The target is a bacterial polymerase beta nucleotidyltransferase domain-containing protein.

Target sequence: MDIGLSLKQLNRIIEALEQFENIKKAIVFGSRAKGNHKNGSDIDIAVIAEELDFRKICQIGSRLDDLDLPYKVDIVDYNAISNKELKEHIDRVGISLFTRIDTKI

Starting minibinder sequence: SRRRRRRRVRMMIELLLKNGIFSIDIDDPDFAEIILKMVEFIEEFAEDEEFIDMLADMKQDIEDADDNEEIVEILKDYWNELN

Predicted complex (target, then binder):
């Protein structure tokens, strides 16, 4: 898993995302997932979540911005993506950060 | 700080533009209303005259658009202006 982040940075991102109970999965995509990112490239994260709206997207973005990472982190709603080629890219090359286990079982 | 708040408003605008261009279902009959609610949400945080004016202009342009494809083109124009 070589997405250009230290283990510490990666863990901080995962911990921040896990605070949002409605996020079921988070996936890194784009240049960092393909291994061809440039210095300072954004970190593109697709989230799979129940009842995701723009207020929640901004809350997620603000929480990640508070980490003061040297990169911007962009958040997209996986289920709202209208570009099928982008969605297929994420499915094929995306790197899962975490998948929430249904604790009701 | 004021600098951090300004950075967050710019981040919110960028999230709106990316989600409207790539993520929100363009066939949703409420597409325009969804985008306008995002603009209004960001307006609550904007303190800089440049962002206040941009958000007001964006809202007017969206309200004047004839269909959702035109709204997407409007969003792309603002994205290019911001970047």
């Amino acid at each position: 898993m070589d997405i250009g982040l230290s283990l510490k940075q990666l863990n901080r991102i995962i911990e921040a995302l896990e605070q949002f109970e409605n996020i079921k999965k988070a996936i890194v995509f784009g240049s960092r997932a393909k291994g061809n990112h440039k210095n300072g490239s954004d970190i593109d994260i697709a989230v799979i979540a129940e009842e995701l709206d723009f207020r929640k997207i901004c809350q997620i973005g603000s929480r990640l911005d508070d980490l003061d990472l040297p990169y911007k982190v962009d958040i997209v709603d996986y289920n709202a993506i209208s570009n099928k080629e982008l969605k297929e890219h994420i499915d094929r090359v995306g790197i899962s950060l975490f998948t929430r286990i249904d604790t009701k079982i | 700080s004021r600098r951090r708040r300004r950075r967050r408003v710019r981040m919110m605008i960028e999230l709106l533009l990316k989600n409207g261009i790539f993520s929100i279902d363009i066939d949703d009959p409420d597409f325009a209303e969804i985008i306008l609610k995002m603009v209004e949400f960001i307006e609550e945080f904007a303190e800089d005259e440049e962002f206040i004016d941009m958000l007001a202009d964006m809202k007017q342009d969206i309200e004047d658009a004839d269909d959702n494809e035109e709204i997407v083109e409007i969003l792309k124009d603002y994205w290019n202006e911001l970047n």

All structures here are computed, and every gain, loss or lack of change in affinity is an estimate rather than a measurement.

## Variant 1: positions 7 and 23

The starting design is the first template, the design against which a variant is compared. In p.Arg7Gln/p.Ser23Glu, its first helix loses an arginine that packs and forms a salt bridge with target Asp65, and a serine that grazes target Val76, Ile81 and Ser82.

The pair is expected to reduce affinity greatly, and no reliable binding pose emerges. Both substitutions make the binder more negative, which may suit this acidic surface poorly. The template is kept.

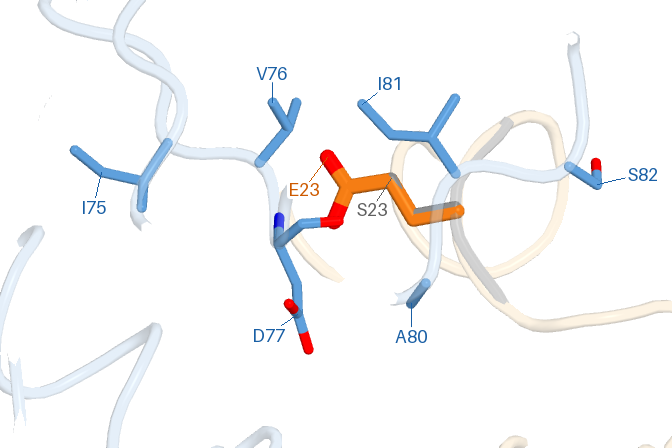
Close-up of p.Ser23Glu laid onto the template's pose, with the old side chain gray, the new one orange, and target residues including Val76, Ile81 and Ser82 blue. Dashes in these pictures mark polar contacts in a single prediction; the discussion ignores those that don't recur across predictions.

## Variant 2: positions 8 and 41

Before p.Arg8Ala/p.Phe41Lys, binder Arg8 pairs with target Asp66, while Phe41, on the second helix, rests against target Phe54, Arg55 and Cys58.

A large reduction in affinity is expected, again without a dependable pose. Alanine cannot form the salt bridge, and lysine would bring positive charge to a largely nonpolar patch beside target Arg55. Either could be responsible, and neither is retained.

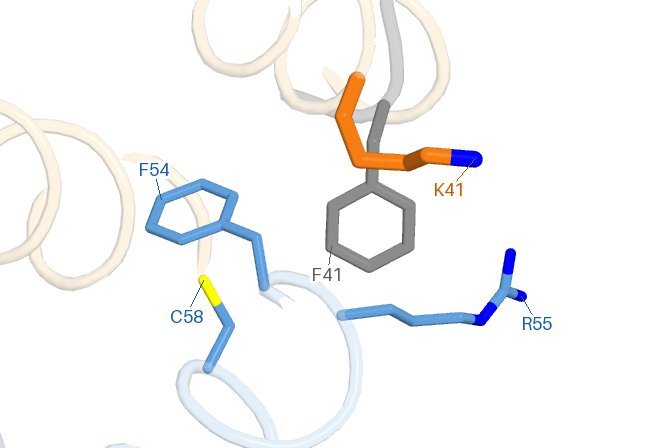
Close-up of p.Phe41Lys with target Phe54, Arg55 and Cys58.

## Variant 3: positions 8 and 14

The substitutions p.Arg8Lys/p.Glu14Arg alter first-helix residues that form salt bridges with target Asp66 and Lys72, respectively.

Together they are expected to enhance affinity, and the variant becomes the template. Lys8 bridges target Asp65 and Asp66 and hydrogen-bonds to Ser62, including its backbone. Arg14 pairs with target Asp42 and Asp74 while packing on Lys72. Nearby, binder Lys18 trades target Asp42 for Asp44, and binder Asn19 gains a hydrogen bond to the target's Ile75 backbone. Better charge matching is a plausible reason, though the individual contributions are unresolved.

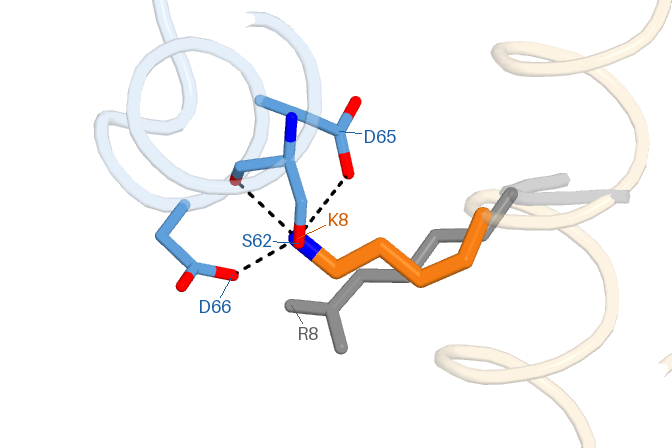
Close-up of p.Arg8Lys with target Ser62, Asp65 and Asp66.

## Variant 4: positions 14 and 25

With p.Arg14Met/p.Asp25Phe, nonpolar side chains replace the arginine paired with target Asp42 and Asp74 and a loop aspartate lying against target Ser82.

Affinity is expected to fall sharply, so the template stays. Met14 only brushes target Lys72, Phe25 finds no lasting partner, and binder Lys8 loses its bridge to target Asp65. Methionine offers length without charge, which probably matters beside these aspartates, although Phe25 may share the blame.

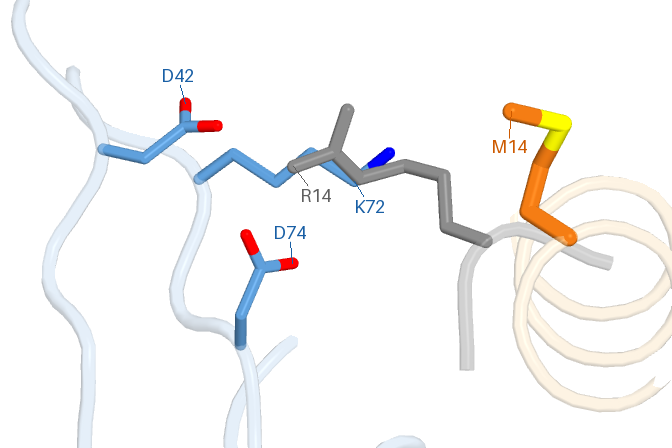
Close-up of p.Arg14Met with target Asp42, Lys72 and Asp74.

## Variant 5: positions 8 and 18

In p.Lys8Tyr/p.Lys18Arg, the first binder lysine engages target Ser62, Asp65 and Asp66, and the second bridges target Asp44 and Asp74.

This variant is expected to reduce affinity and is set aside. Arg18 preserves the lysine's salt bridges, whereas Tyr8 merely packs on target Ser62. Removing the charge at position 8 is therefore the likelier cause.

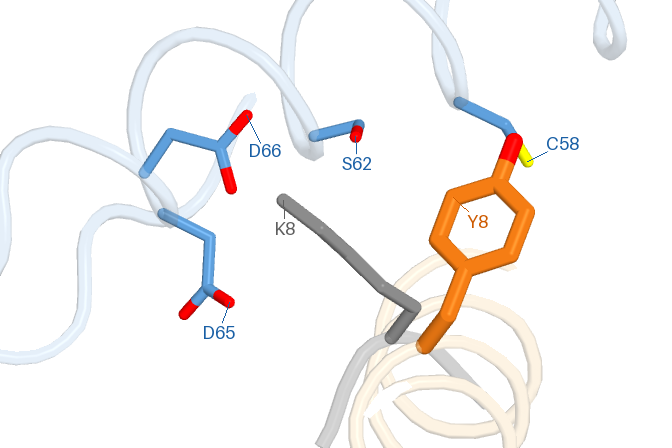
Close-up of p.Lys8Tyr with target Ser62, Asp65 and Asp66.

## Variant 6: positions 12 and 16

The pair p.Met12Phe/p.Leu16Trp enlarges first-helix side chains that pack on target Cys58 and Phe54, respectively.

The expected result is much lower affinity, with no trustworthy pose, and the template is unchanged. Rigid aromatic rings may not fit where methionine and leucine sit, or may disturb the binder's own packing.

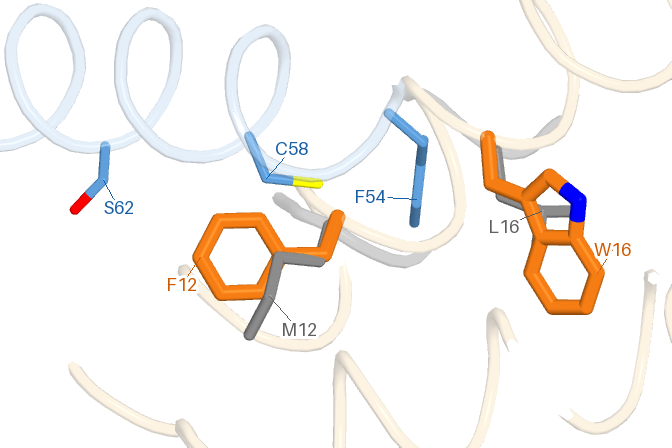
Close-up of p.Met12Phe/p.Leu16Trp with target Phe54, Cys58 and Ser62.

## Variant 7: positions 26 and 42

Of the binder residues changed by p.Ile26Leu/p.Ile42Val, Ile26 lies in a loop without steady target contact, and Ile42 packs from the second helix onto target Phe54.

These substitutions are expected to enhance affinity and are carried forward in a new template. Their own contacts are unchanged and do not explain the gain. Elsewhere, binder Lys18 now packs on target Val76, Asn19 bonds to the target's Asp77 backbone, and the backbone bond to target Ser82 passes from binder Ser23 to Phe22. Some packing on target Cys58 and Ser82 is lost. A subtle reseating of the binder may be responsible.

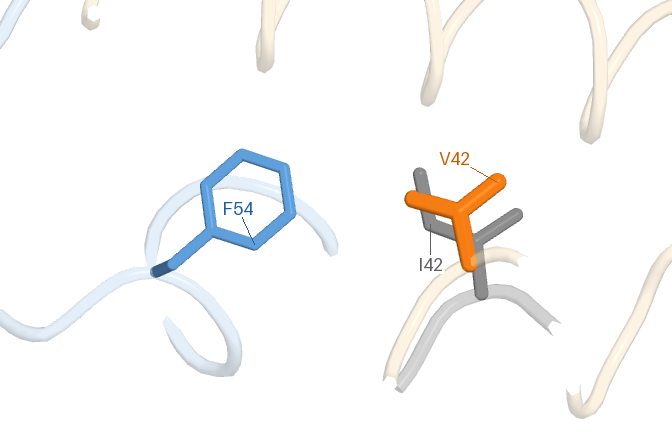
Close-up of p.Ile42Val with target Phe54.

## Variant 8: positions 22 and 38

The substitutions p.Phe22Tyr/p.Met38Leu affect a first-helix ring nestled against target Phe29, Val76 and Leu86, and a second-helix methionine touching target Phe54.

Affinity is expected to stay about the same, and the template stands. Tyr22 keeps the ring's packing and adds a hydrogen bond from its backbone to target Ser82, while Leu38 still meets target Phe54. Both sites appear to accept these similar side chains.

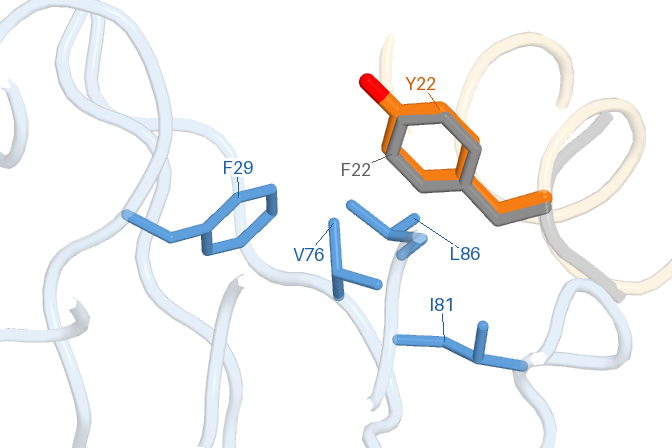
Close-up of p.Phe22Tyr with target Phe29, Val76, Ile81 and Leu86.

## Variant 9: positions 8 and 24

In p.Lys8Arg/p.Ile24Thr, the binder exchanges the lysine bonded to target Ser62, Asp65 and Asp66, along with a loop isoleucine whose backbone hydrogen-bonds to target Ser82.

No appreciable change in affinity is expected, and neither substitution is adopted. Thr24 keeps the backbone bond, but Arg8 only skims target Ser62. The contacts do not explain this tolerance; perhaps positive charge near the aspartates matters more than exact pairing.

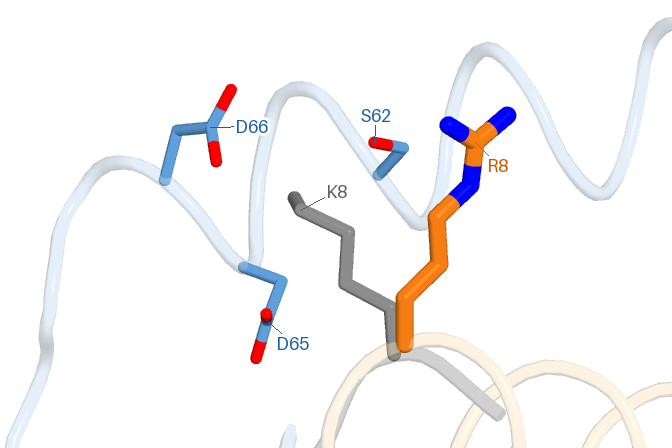
Close-up of p.Lys8Arg with target Ser62, Asp65 and Asp66.

## Variant 10: positions 14 and 25

The variant p.Arg14Glu/p.Asp25Pro reverses the charge facing target Asp42 and Asp74 and replaces a loop residue that now only grazes target Ser82.

It is expected to reduce affinity substantially and is dropped. Glu14 pairs with target Lys72 but sits close to the like-charged Asp74, and binder Asn19 loses its bond to the target's Asp77 backbone. Pro25 still grazes target Ser82. As with Met14, the missing positive charge is a likely cause, but both variants also remove binder Asp25.

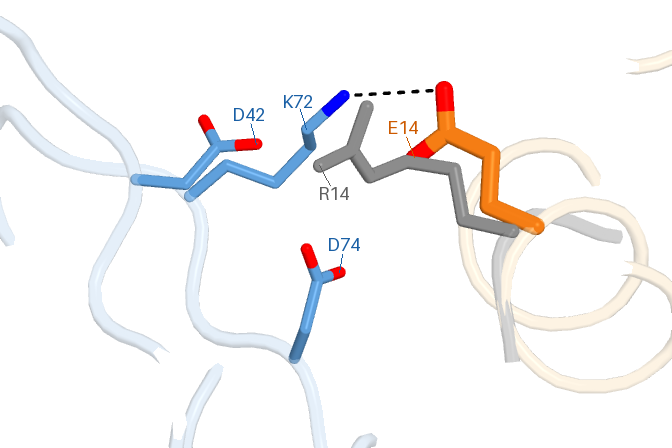
Close-up of p.Arg14Glu with target Asp42, Lys72 and Asp74.

## Variant 11: positions 43 and 62

The substitutions p.Glu43Gln/p.Ile62Val fall on the binder's second and third helices, at residues with no persistent target contact.

Their expected effect on affinity is negligible, leaving the template in place. The new residues also stay clear of the target, consistent with mild changes outside the interface.

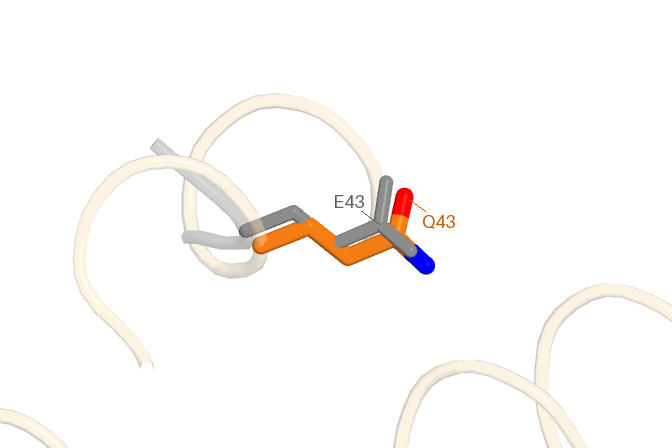
Close-up of p.Glu43Gln, with no target residue near enough to be drawn.

## Variant 12: positions 4 and 15

Before p.Arg4Tyr/p.Leu15Trp, binder Arg4 forms a salt bridge with target Asp66, and Leu15 packs on target Ile57, Asp74 and Ile75.

Affinity is expected to be essentially unchanged, so the template remains. Tyr4 hydrogen-bonds to target Asp66. Trp15 spreads across target Cys58, Gly61, Ser62 and Asp74 and bonds to the Val73 backbone, while binder Arg7 loses its bridge to target Asp68. Gains and losses may cancel.

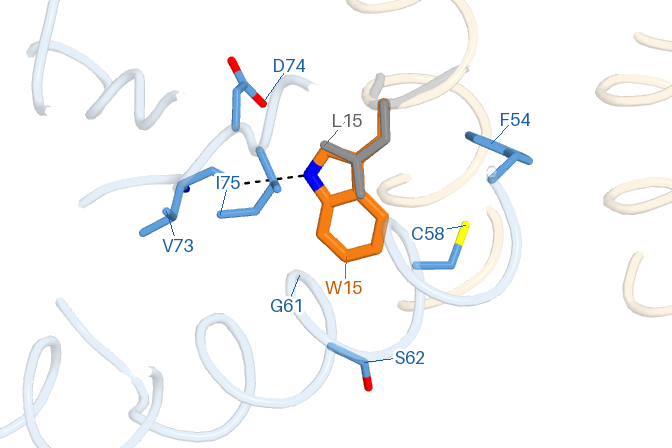
Close-up of p.Leu15Trp with target Cys58, Gly61, Ser62, Val73 and Asp74.

## Variant 13: positions 7 and 19

The pair p.Arg7Leu/p.Asn19Gln removes an arginine bridging target Asp65 and Asp68 and lengthens the asparagine bonded to the target's backbone at Ile75 and Asp77.

A steep drop in affinity is expected, and the variant is discarded. Leu7 makes no steady contact. Gln19 packs on target Phe54 and Val76 and keeps the Ile75 bond, but loses Asp77, while binder Phe22 loses its hold on target Ser82 and Leu86. Both the lost charge and the longer amide may contribute.

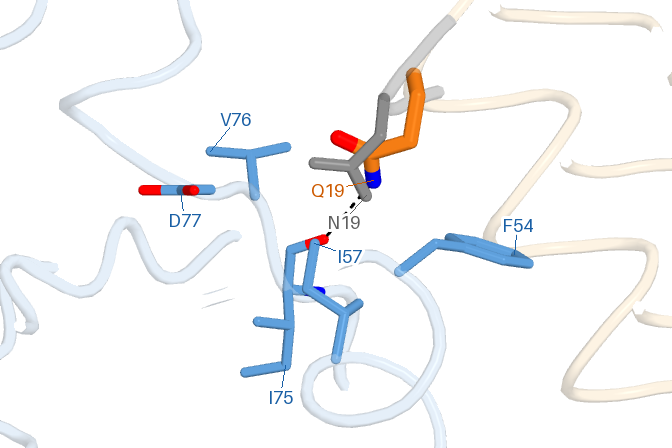
Close-up of p.Asn19Gln with target Phe54, Ile75, Val76 and Asp77.

## Variant 14: positions 11 and 23

In p.Met11Ser/p.Ser23Asn, the binder's methionine lies over target Gly61 and Ser62, and its serine touches target Ala80.

The combination is expected to reduce affinity and is not kept. Asn23 still touches target Ala80. Ser11 hydrogen-bonds to target Asp65, which loses its salt bridge with binder Lys8. A small polar group probably cannot replace methionine's cover over the target helix.

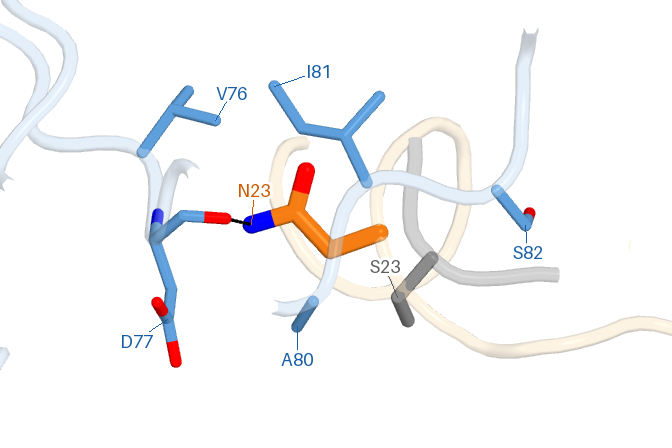
Close-up of p.Ser23Asn with target Asp77, Ala80, Ile81 and Ser82.

## Variant 15: positions 23 and 38

The substitutions p.Ser23Pro/p.Met38Ile replace binder residues packed on target Ala80 and Phe54, respectively.

Much weaker affinity is expected, and the template is retained. The binder shifts, leaving Pro23 without steady contact and Ile38 scarcely reaching target Phe54. Binder Arg14 loses target Asp42, and Phe22 loses its backbone bond to target Ser82. Proline may distort the end of the first helix, though isoleucine's branching could also interfere.

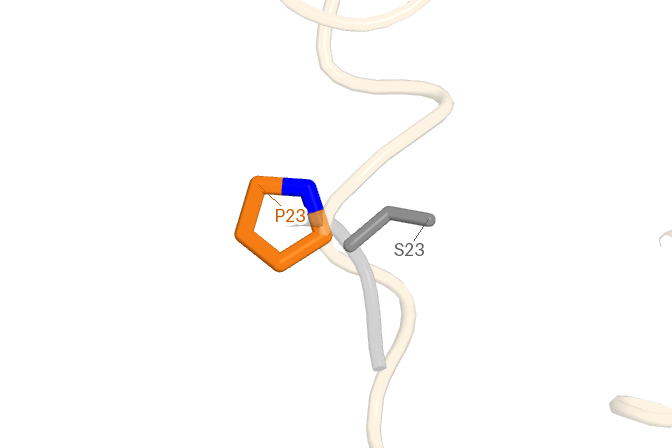
Close-up of p.Ser23Pro with the template laid onto the variant's pose and no target residue near enough to be drawn.

## Variant 16: positions 16 and 24

With p.Leu16Asp/p.Ile24Val, the binder changes a leucine packed on target Phe54 and the loop residue whose backbone bonds to target Ser82.

This is expected to reduce affinity severely; no credible pose is found, and the template stays. Since position 24 tolerates threonine, similar in shape to valine, the likelier cause is a carboxylate placed at a hydrophobic contact.

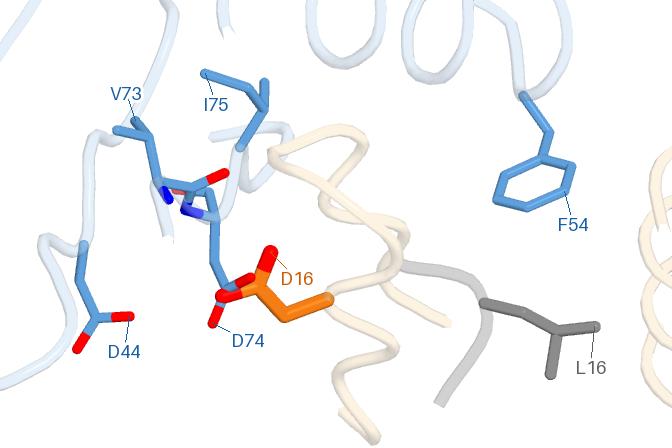
Close-up of p.Leu16Asp laid onto the template's pose, with target Asp44, Phe54, Val73, Asp74 and Ile75.

## Variant 17: positions 24 and 42

In p.Ile24Ser/p.Val42Ser, serines replace the binder residue whose backbone meets target Ser82 and the valine touching target Phe54.

Affinity is expected to hold roughly level, and the template is kept. Ser24 preserves the backbone bond, which needs no particular side chain. Ser42 loses steady contact with the target, suggesting that this packing is dispensable.

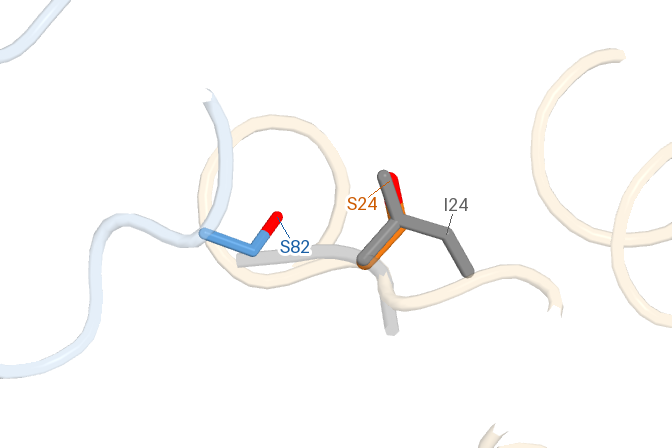
Close-up of p.Ile24Ser with target Ser82.

## Variant 18: positions 19 and 42

The pair p.Asn19Asp/p.Val42Ala alters the amide bonded to the target's Ile75 and Asp77 backbone and trims the valine beside target Phe54.

The expected loss of affinity is large, and neither substitution is adopted. Asp19 merely grazes target Ala80, and Ala42 has no steady contact. Because Ser42 gives up the same packing harmlessly, Asp19 is the likelier cause: it lacks asparagine's side-chain hydrogen-bond donor and brings negative charge to an acidic region.

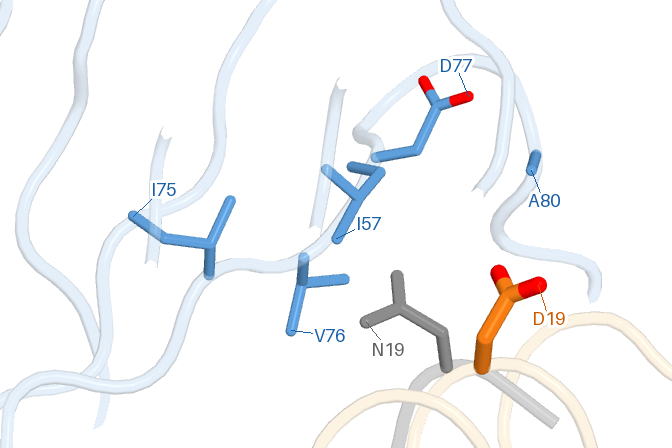
Close-up of p.Asn19Asp with target Ile75, Val76, Asp77 and Ala80.

## What the predictions favor

The best design is variant 7, carrying p.Arg8Lys/p.Glu14Arg/p.Ile26Leu/p.Ile42Val. Its interface is modelled with confidence, and its affinity is expected to be greatly enhanced over the start.

Final sequence: SRRRRRRKVRMMIRLLLKNGIFSIDLDDPDFAEIILKMVEFVEEFAEDEEFIDMLADMKQDIEDADDNEEIVEILKDYWNELN

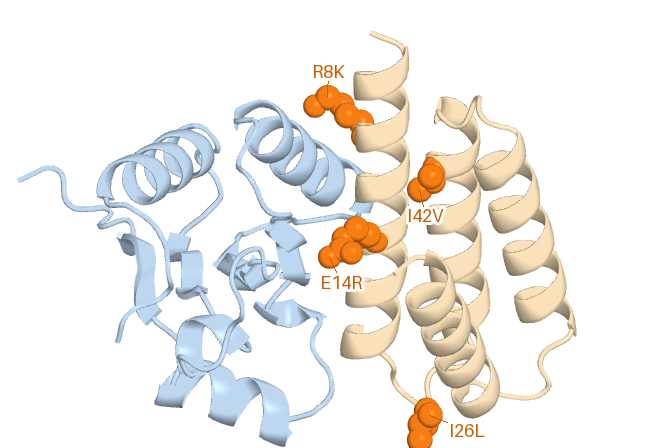
The final complex, with the target pale blue, the binder pale orange and side chains differing from the start as orange spheres.

The predictions favor a first helix that presents positive charge to the target's aspartates: positions 7 and 8 toward Asp65, Asp66 and Asp68, and 14 and 18 toward Asp42, Asp44 and Asp74. Binder Asn19 appears well sized for bonding to the target backbone, and an aromatic ring at 22 suits target Phe29, Val76 and Leu86.

Nonpolar binder residues at 11, 12, 15, 16, 38 and 41 cover the target helix from Phe54 to Ser62. Positions 4, 15, 24 and 42 allow some latitude. Although every substitution is assessed with a partner, the predictions argue against removing positive charge at 7, 8 or 14, introducing acids at 16, 19 or 23, placing lysine at 41 or proline at 23, and crowding 12 and 16 with aromatic rings.